# Reading a binding site built around a tryptophan

One tryptophan stands out on this patch of the target. Broad, flat and mostly apolar, it sits among smaller greasy residues, with charged ones close by. A binder here has to cover grease and answer charge at once.

The target is a fatty acyl-AMP ligase from Streptomycetaceae, one of a family of enzymes that activate fatty acids by joining them to AMP. The binder is a 67-residue minibinder. Every structure and every outcome below comes from computation; nothing has been measured.

Target: MPVLPFPDGATAGTAGCSYRELDRRARAVAARLGQLLPPGSRVLLAYPEGADLAGAFFGCLYAGMTAVPLVLPAPGVTSAVARCVERCAPAAVLTGGDGWTALAVDRSRTQVVEADGTLVGGEPVWSLAESWRPVGVLRTAPGYQRYLDDGPAGGRLEPAMGHGDLADVVAELAQAVRLGTEEENVGWIAAVHGVEDAVWRILLPTHVAL

Starting binder: DITFEEAKDLADRLREESDDERVRAFLRRLARFLDRYARRYGEGGPYSYYVLDIVLALLKYAAEKQQ

Predicted structure:
């Protein structure tokens, strides 16, 4: 499995996670989401930056869901979660197993699925990943929506980018930035980490490496 | 806030200033990406904000690499 080219300090991101492991996590998330939700469901991804967020994002794409990333500043910093749930009305919230986000969400109204490198919704990653079967996903099906948190004033959910458009844009950007050397890839990946929209930090380095 | 045309113009200006063929190729490809995107979705399309942010970050990277 090729190793993702990461910027300096990327060990907090996906730097310790091979593409094989990322795919395995994505398959597990997709399998579990398919058991719980109809295709096209909006899923809030409440995680700090890192491999768990990346796995959840790819898992939504694999399952034909609409991913809404909400990057938490740190584990346990969940003040935006309730606001985002209220604004987005997601079918489920995916989050790490630390318990803080589950406490922040009214679970009588919103399903919380804990997902990391070990379990997804209480089931083992290894078992779920083996059980996953690819699904057909329409190009126009919603794949990604950005949530812009505005603090207590509220936030807004931007129009969805379809799965096809997202894939096309990512592929075209990857072609534009492909320089070929590991050192040069580290450089532009570091610059991408400065971009607020996590989708580019997740999808672009992964696509370039493949 | 910049427009797609302004971002493309910036890429072209930075490319003209660079002696490094890899940086020049990088900037040329970003300008092409912006042109293709604008033709396909329009500069006021629903995703323009997503794309301009990442392109601007990459342009800043290219400018810093020239120094």
């Amino acid at each position: 499995m090729p190793v993702l080219p990461f910027p300096d300090g990327a060990t907090a991101g996906t730097a310790g996670c091979s593409y094989r492991e990322l795919d395995r996590r994505a398959r597990a998330v997709a399998a579990r989401l398919g058991q719980l939700l109809p295709p096209g469901s909006r899923v809030l991804l409440a995680y700090p930056e890192g491999a768990d967020l990346a796995g959840a994002f790819f898992g939504c794409l694999y399952a034909g869901m609409t991913a809404v990333p909400l990057v938490l500043p740190a584990p346990g910093v969940t003040s935006a979660v309730a606001r985002c749930v209220e604004r987005c009305a997601p079918a489920a919230v995916l989050t790490g197993g630390d318990g803080w986000t589950a406490l922040a969400v009214d679970r009588s109204r919103t399903q919380v699925v804990e997902a990391d490198g070990t379990l997804v919704g209480g089931e083992p990653v290894w078992s779920l990943a083996e059980s996953w079967r690819p699904v057909g996903v329409l190009r126009t099906a919603p794949g990604y929506q950005r949530y812009l948190d505005d603090g207590p004033a509220g936030g807004r959910l931007e129009p969805a980018m379809g799965h096809g458009d997202l894939a096309d844009v990512v592929a075209e950007l990857a072609q534009a930035v492909r320089l070929g050397t590991e050192e040069e890839n580290v450089g532009w990946i570091a610059a991408v980490h400065g971009v607020e929209d996590a989708v580019w930090r997740i999808l672009l380095p992964t696509h370039v490496a493949l | 806030d910049i427009t797609f045309e302004e971002a493309k113009d910036l890429a072209d200006r930075l490319r003209e200033e660079s002696d490094d063929e890899r940086v020049r190729a990088f900037l040329r490809r970003l300008a092409r990406f912006l042109d293709r995107y604008a033709r396909r979705y329009g500069e006021g399309g629903p995703y323009s904000y997503y794309v301009l942010d990442i392109v601007l970050a990459l342009l800043k990277y290219a400018a810093e690499k020239q120094q």

The tryptophan is the target's Trp200. Two helices of the binder do most of the work. Helix 2 carries Phe26, Arg29, Phe33 and Tyr41, and helix 3 carries Tyr47, Tyr50, Asp53, Ile54, Leu58 and Tyr61. In the starting model, Tyr50 and Ile54 both lie against Trp200.

Each trial applies its swaps to the baseline, the best design so far.

## Tyr50Phe and Ile54Val

Q: Tell me if Tyr50Phe with Ile54Val compromises binding.

A: Yes, binding is predicted to be compromised, and the baseline stays. Tyr50's side chain had bonded to the backbone of the target's Pro159; Phe50 cannot, though it still packs on Tyr144, Met161 and Trp200. Val54 keeps Leu173 and Trp200 but loses Val192 and Leu204. The smaller valine may cover less, but the pair was tried together, so neither swap can be blamed.

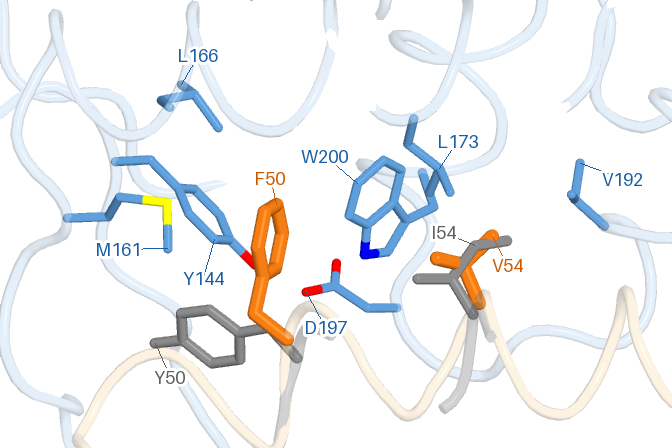
Tyr50Phe and Ile54Val near the target's Tyr144, Met161, Leu173 and Trp200, with the old side chains gray, the new ones orange and the target's residues blue. Dashes in these pictures mark polar contacts in a single prediction; some don't hold up in repeat predictions, and the text doesn't count them.

## Arg22Trp, Leu30Val, Tyr50Arg and Leu58Tyr

Q: Would Arg22Trp, Leu30Val, Tyr50Arg and Leu58Tyr likely compromise the hold of the binder on the target?

A: Yes, the hold is predicted to be far weaker, and the baseline stays. Arg50 gains a salt bridge with the target's Glu158 but gives up all of Tyr50's packing and its link to Trp200. Trp22 swaps a salt bridge with Glu184 for a hydrogen bond, Tyr58 loses Val177, and residue 30 makes only slight contact either way. A charged side chain probably suits the greasy ground under position 50 poorly, though four swaps share the result.

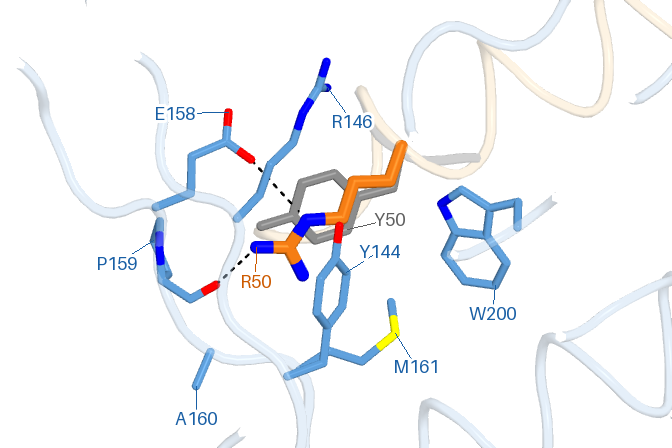
Tyr50Arg beside the target's Tyr144, Arg146, Glu158, Met161 and Trp200.

## Phe33Tyr and Asp53Gln

Q: Had the designers chosen Phe33Tyr and Asp53Gln, would the binder have held onto the target more firmly?

A: No, far less firmly, by prediction, so the baseline stays. Phe33 had packed on the target's Val169, Glu172 and Leu173, and Asp53 had formed a salt bridge with Arg146. The model finds no trustworthy placement for the new pair, so their contacts cannot be read. Uncharged Gln53 could not restore that salt bridge, which may be part of the cost.

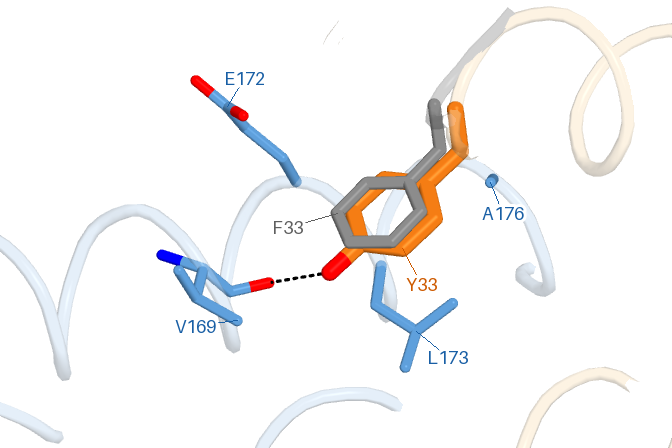
Phe33Tyr near the target's Val169, Glu172, Leu173 and Ala176.

## Arg22Gln, Tyr50Phe and Tyr61Trp

Q: How is the thermodynamic favourability of binding affected by Arg22Gln, Tyr50Phe and Tyr61Trp?

A: It is predicted to go up, and all three swaps join the baseline. Gln22 keeps a hydrogen bond to the target's Glu184 in place of the salt bridge. Phe50 packs on Tyr144, Met161, Leu166, Asp197, Val199 and Trp200. Trp61 rests on Gly187, Trp188 and Ala191, just as Tyr61 did. Phe50 also appeared in a losing pair, so it cannot take the credit alone, and the contacts do not show which swap matters.

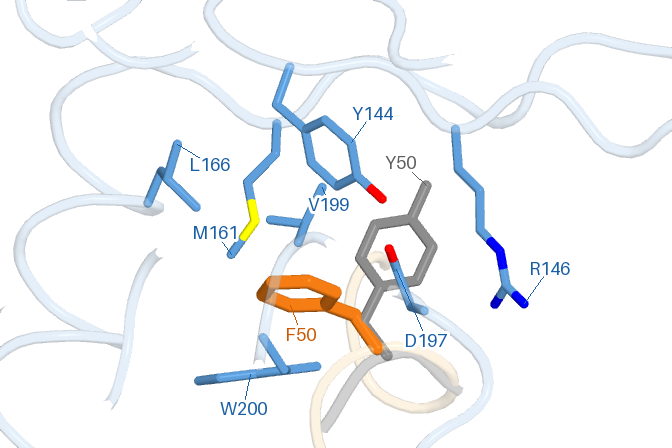
Tyr50Phe among the target's Tyr144, Met161, Leu166, Val199 and Trp200.

## Phe4Leu and Phe50Met

Q: Predict the outcome of Phe4Leu and Phe50Met on complex formation with the target.

A: Complex formation is predicted to be favoured, and both swaps are carried forward. Residue 4, on helix 1, has no steady target contact before or after. Met50 touches less than Phe50 did, keeping Tyr144, Met161 and Trp200 along with the backbone hydrogen bond to Trp200. Nearby, Tyr47 gains a bond to the backbone of Ala160, and Tyr49 gains one to Glu158. A slimmer side chain may give these neighbours room.

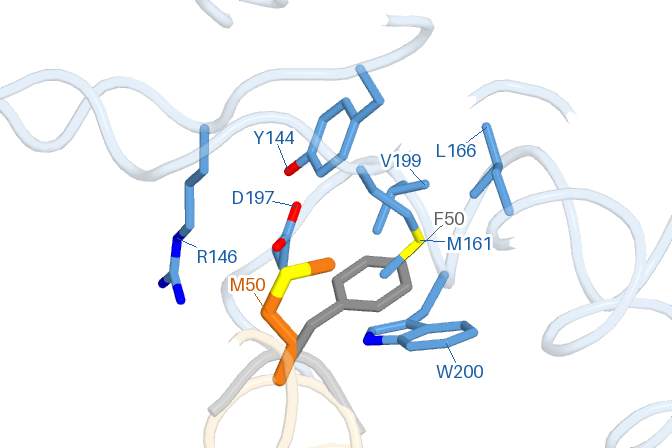
Phe50Met near the target's Tyr144, Met161, Leu166 and Trp200.

## Phe26Thr, Arg29Asn, Arg40His and Met50Trp

Q: Choose one label for Phe26Thr, Arg29Asn, Arg40His and Met50Trp together: beneficial, detrimental, or neutral.

A: Detrimental, by prediction; the baseline stays. Trp50 gains many contacts, including a hydrogen bond to the target's Tyr144 and Asp197. Elsewhere there are losses: Thr26 barely reaches Val177, where Phe26 had packed; Asn29 keeps its bond to the backbone of Ala176 but not that of Arg178; and His40 drops the salt bridge with Asp168. Small, polar threonine is probably a poor stand-in for phenylalanine, though the swaps cannot be separated.

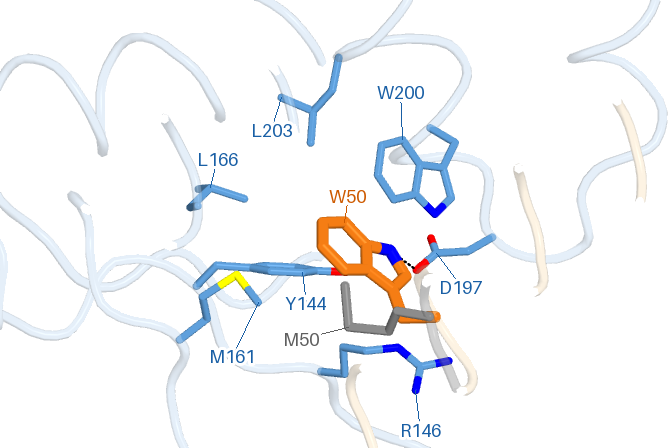
Met50Trp among the target's Tyr144, Met161, Asp197, Trp200 and Leu203.

## Gln22Arg, Phe26Trp and Arg29Phe

Q: Tell me if Gln22Arg, Phe26Trp and Arg29Phe compromise binding.

A: Yes, binding is predicted to be badly compromised, and the baseline stays. Arg22 turns from the target's Glu184 to a salt bridge with Glu182. Trp26 leaves Val177 for Ala176 and Gly180. Phe29 packs on Gln175, Ala176 and Leu179, but Arg29's bonds to the backbone of Ala176 and Arg178 are gone. An apolar ring cannot replace those bonds, which may explain part of the drop.

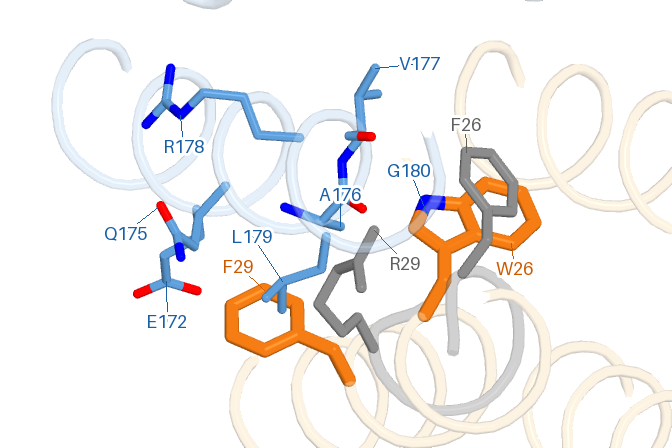
Arg29Phe and Phe26Trp near the target's Gln175, Ala176, Val177, Arg178 and Leu179.

## Leu30Ala and Tyr47His

Q: Would Leu30Ala and Tyr47His likely compromise the hold of the binder on the target?

A: Yes, the hold is predicted to be much weaker, and the baseline stays. Leu30 had only grazed the target's Leu173, Ala176 and Val177; Ala30 grazes Ala176 alone. His47 keeps its bond to the backbone of Ala160 and its packing on Met161, but no longer packs on Ala160 or Asp165. Both new side chains are smaller and probably cover less, yet these modest losses do not fully explain so large a drop.

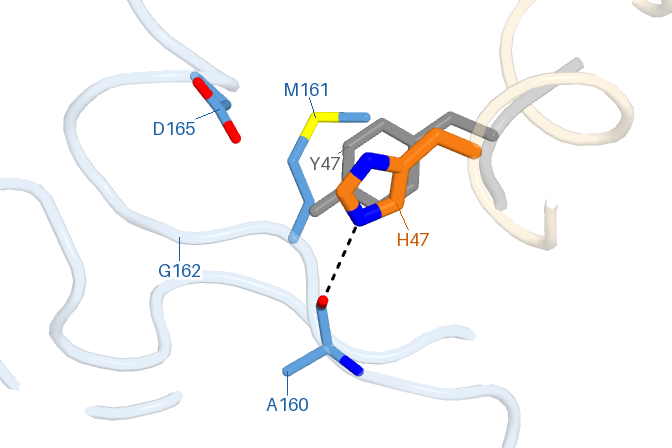
Tyr47His beside the target's Ala160, Met161, Gly162 and Asp165.

## Arg29Gln and Leu30Thr

Q: Had the designers chosen Arg29Gln and Leu30Thr, would the binder have held onto the target more firmly?

A: No, less firmly, by prediction, and the baseline stays. Gln29 packs on the target's Ala176 and Leu179 but makes neither of Arg29's backbone bonds. Thr30 touches only Ala176. Further off, Gln22 loses its bond to Glu184 and Met50 its packing on Trp200. Polar threonine may suit this apolar spot less well than leucine, but the two swaps came together.

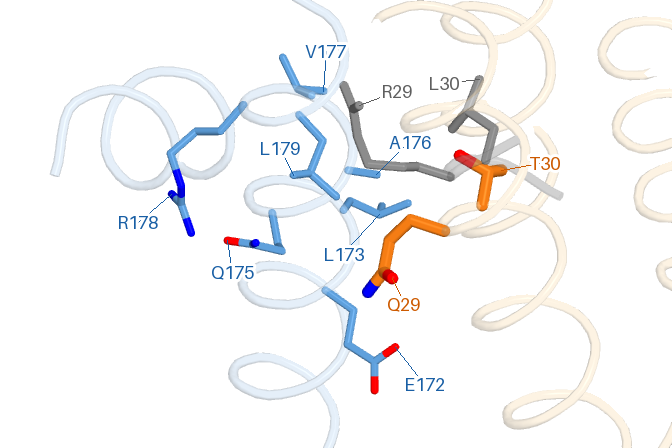
Arg29Gln and Leu30Thr near the target's Leu173, Ala176, Val177, Arg178 and Leu179.

## Arg29Gln, Phe33Asp and Asp53Asn

Q: How is the thermodynamic favourability of binding affected by Arg29Gln, Phe33Asp and Asp53Asn?

A: It is predicted to go down sharply, and the baseline stays. Phe33 had packed on the target's Val169, Glu172 and Leu173, Arg29 had held the backbone of Ala176 and Arg178, and Asp53 had made only light contact. The new complex has no placement reliable enough to read. Asp33 would probably fare badly where Phe33 sat, bringing a negative charge to greasy residues and to Glu172.

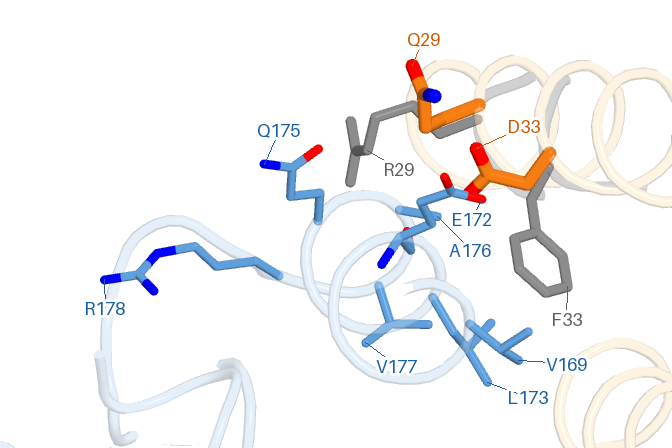
Phe33Asp and Arg29Gln, laid onto the earlier design's pose, near the target's Val169, Glu172, Leu173 and Ala176.

## Arg36Asn, Tyr41His and Asp53Glu

Q: Predict the outcome of Arg36Asn, Tyr41His and Asp53Glu on complex formation with the target.

A: The swaps are predicted to leave complex formation about unchanged, and the baseline stays. Glu53 gains a salt bridge with the target's Arg146 and a bond to the backbone of Glu196, though it sits close to the like charges of Glu196 and Asp197. His41 loses Tyr41's hydrogen bond to Asp165 and its packing, and Arg40 loses its salt bridge with Asp168. Residue 36 has no steady contact either way. Gains and losses may simply offset.

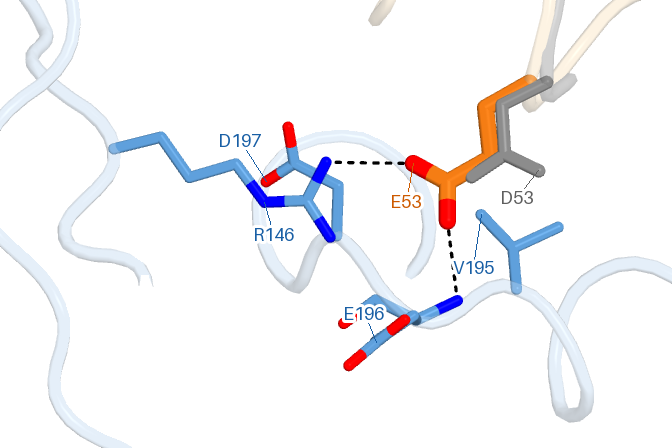
Asp53Glu near the target's Arg146, Val195, Glu196 and Asp197.

## Tyr49Pro and Met50Phe

Q: Choose one label for Tyr49Pro with Met50Phe: beneficial, detrimental, or neutral.

A: Neutral, by prediction; the baseline stays. Pro49 gives up Tyr49's hydrogen bond to the target's Glu158. Phe50 keeps everything Met50 touched and adds Leu166, Asp197 and Val199. The wider reach of the ring may make up for the lost bond.

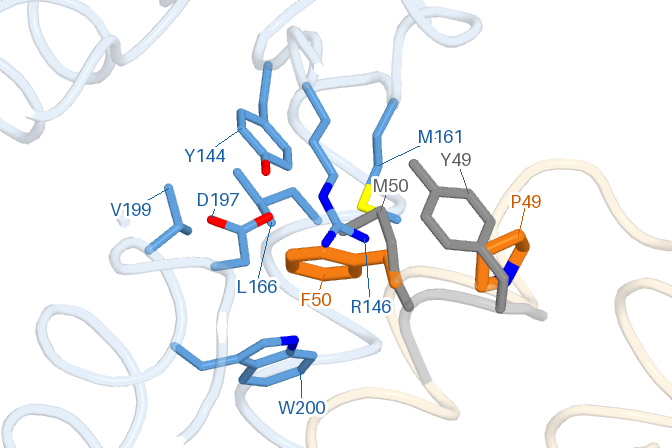
Met50Phe and Tyr49Pro near the target's Tyr144, Arg146, Met161, Leu166 and Trp200.

## Phe26Lys and Leu30Ile

Q: Tell me if Phe26Lys and Leu30Ile compromise binding.

A: Yes, binding is predicted to be badly compromised, and the baseline stays. Lys26 bonds to the backbone of the target's Val177 and Leu179 but loses Phe26's packing on Val177. Arg29 loses both its backbone bonds, Gln22 loses Glu184, and Ile30 has no steady contact. A charged lysine probably suits this greasy spot poorly, even with new bonds, though Ile30 may share the blame.

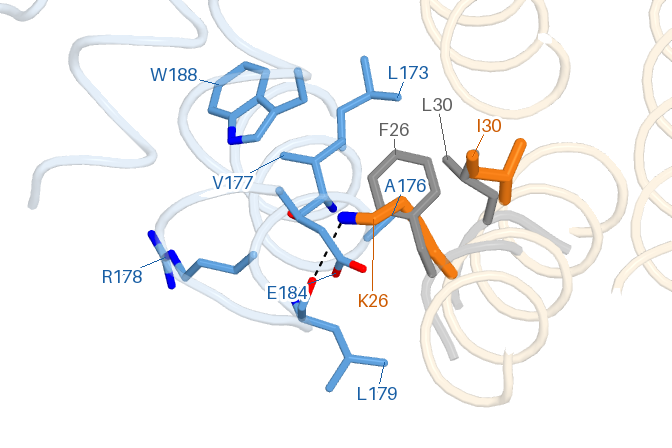
Phe26Lys and Leu30Ile near the target's Ala176, Val177, Leu179, Glu184 and Trp188.

## Pro46Asp and Ile54Val

Q: Would Pro46Asp and Ile54Val likely compromise the hold of the binder on the target?

A: Unlikely; the hold is predicted to tighten, and both swaps join the baseline. Asp46, in the loop between the helices, now packs on the target's Pro159, where Pro46 had no steady contact. Val54 keeps Leu173, Val192 and Trp200, losing only Leu204. Phe26 also reaches Trp188, and Val51 reaches Trp200. Valine is smaller but still apolar, which may be why most of the packing survives. It also featured in a losing pair, so its own share is unknown.

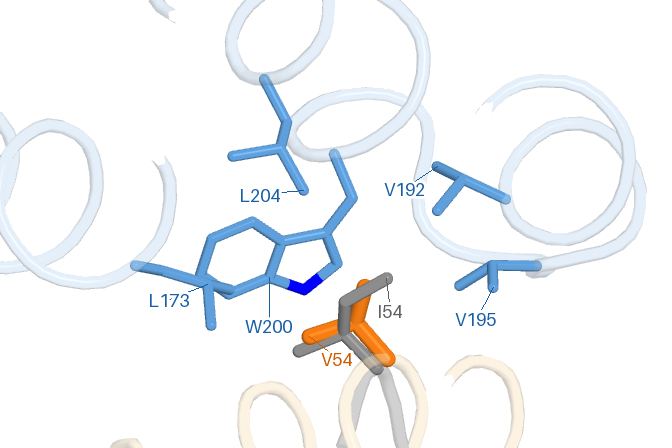
Ile54Val near the target's Leu173, Val192, Trp200 and Leu204.

## Phe33Leu, Asp46Leu and Tyr47Phe

Q: Had the designers chosen Phe33Leu, Asp46Leu and Tyr47Phe, would the binder have held onto the target more firmly?

A: No, far less firmly, by prediction, and the baseline stays. Leu33 keeps the target's Leu173 but loses Val169 and Glu172. Leu46 moves from Pro159 to Glu158. Phe47 still packs on Met161 but loses the bond to the backbone of Ala160. Leucine, smaller and without a ring, probably fills the space at 33 less well, though three swaps share the result.

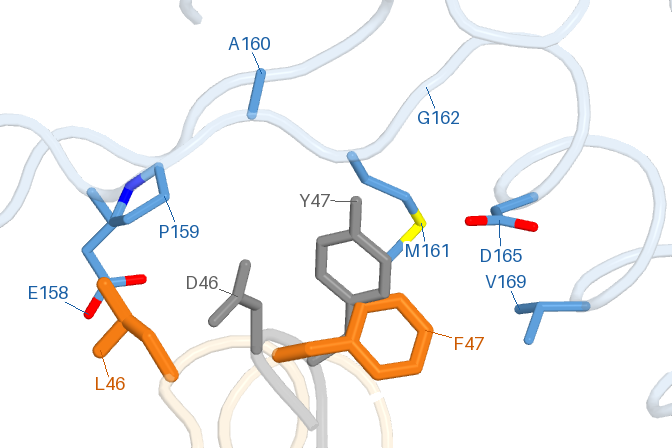
Tyr47Phe and Asp46Leu near the target's Glu158, Pro159, Ala160 and Met161.

## Ile2Pro, Tyr37Phe, Tyr49Pro and Asp53Glu

Q: How is the thermodynamic favourability of binding affected by Ile2Pro, Tyr37Phe, Tyr49Pro and Asp53Glu?

A: It is predicted to go up, and all four swaps are carried forward. Glu53 forms a salt bridge with the target's Arg146 and bonds to the backbone of Glu196 and Asp197, where Asp53 had made only slight contact. Phe37 packs on Val169 as Tyr37 did, Pro49 gives up Glu158, and residue 2 touches nothing steadily. Glutamate's extra length may help it reach Arg146, but no trial isolates it.

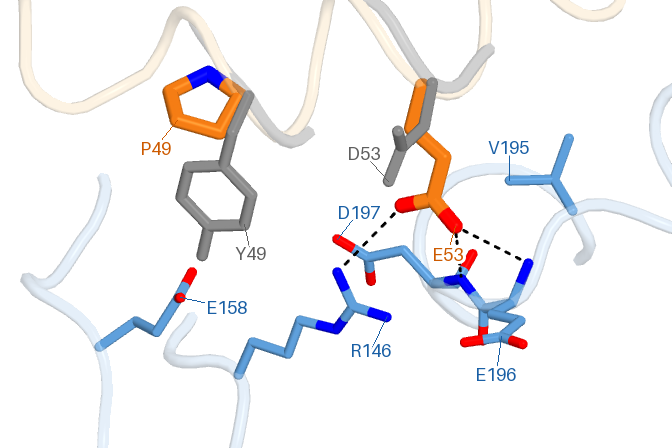
Asp53Glu and Tyr49Pro near the target's Arg146, Glu158, Val195, Glu196 and Asp197.

## Arg29Gln and Tyr47Phe

Q: Predict the outcome of Arg29Gln and Tyr47Phe on complex formation with the target.

A: The pair is predicted to leave complex formation about unchanged, and the baseline stays. Gln29 loses both backbone bonds but still packs on the target's Ala176. Phe47 loses the hydrogen bond to Asp165 while packing on Ala160 and Met161. The packing that remains may be enough to offset the lost polar contacts.

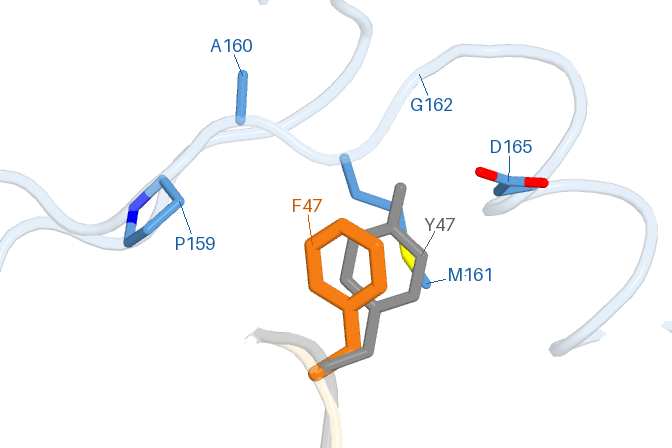
Tyr47Phe beside the target's Pro159, Ala160, Met161 and Asp165.

## The final design

The best design is the baseline left by the set containing Asp53Glu and Tyr49Pro. It is predicted to bind far better than the starting one.

Final binder: DPTLEEAKDLADRLREESDDEQVRAFLRRLARFLDRFARRYGEGGDYSPMVLEVVLALLKWAAEKQQ

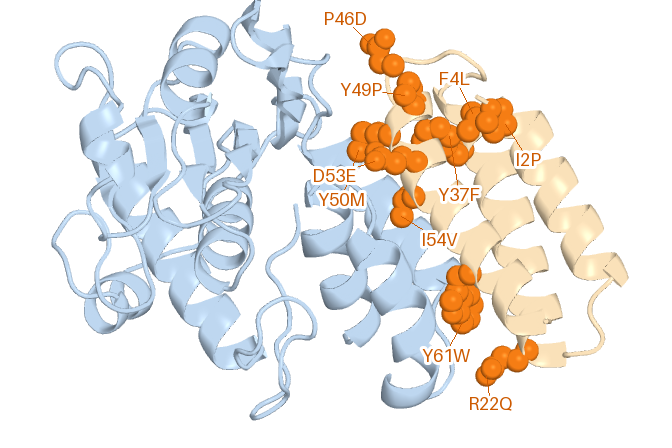
The whole final complex, with the target pale blue, the binder pale orange and the side chains that differ from the start shown as orange spheres.

## What this target wants from a binder

The predictions favor an apolar spine along the binder's helices 2 and 3. Position 33 looks strictest: phenylalanine sits against the target's Val169, Glu172 and Leu173, and every set replacing it with tyrosine, aspartate or leucine fell far behind, though always with other swaps alongside. Position 26 also favors phenylalanine, facing Val177 and Trp188; sets with threonine, tryptophan or lysine there all lost. Leucine at 30 touches little, yet no set that changed it won.

Around Trp200, position 50 wants an uncharged side chain that packs. Methionine and phenylalanine both appear in winning sets, while arginine came with a heavy loss. Position 54 accepts isoleucine or valine, and tryptophan at 61 covers Gly187, Trp188 and Ala191.

Charge belongs at the edges. Glutamate at 53 can pair with the target's Arg146, and glutamine at 22 can bond to Glu184. Arginine at 29 holds the target's backbone, but glutamine there was tolerated in one pair, so it looks helpful rather than essential. Tyrosine at 47 likewise seems exchangeable for phenylalanine.

What to avoid is charge on the greasy ground under 26, 33 and 50, and counting contacts as if more were always better: some losing sets gained plenty. Since nearly every result comes from several swaps at once, these are leanings to test one change at a time.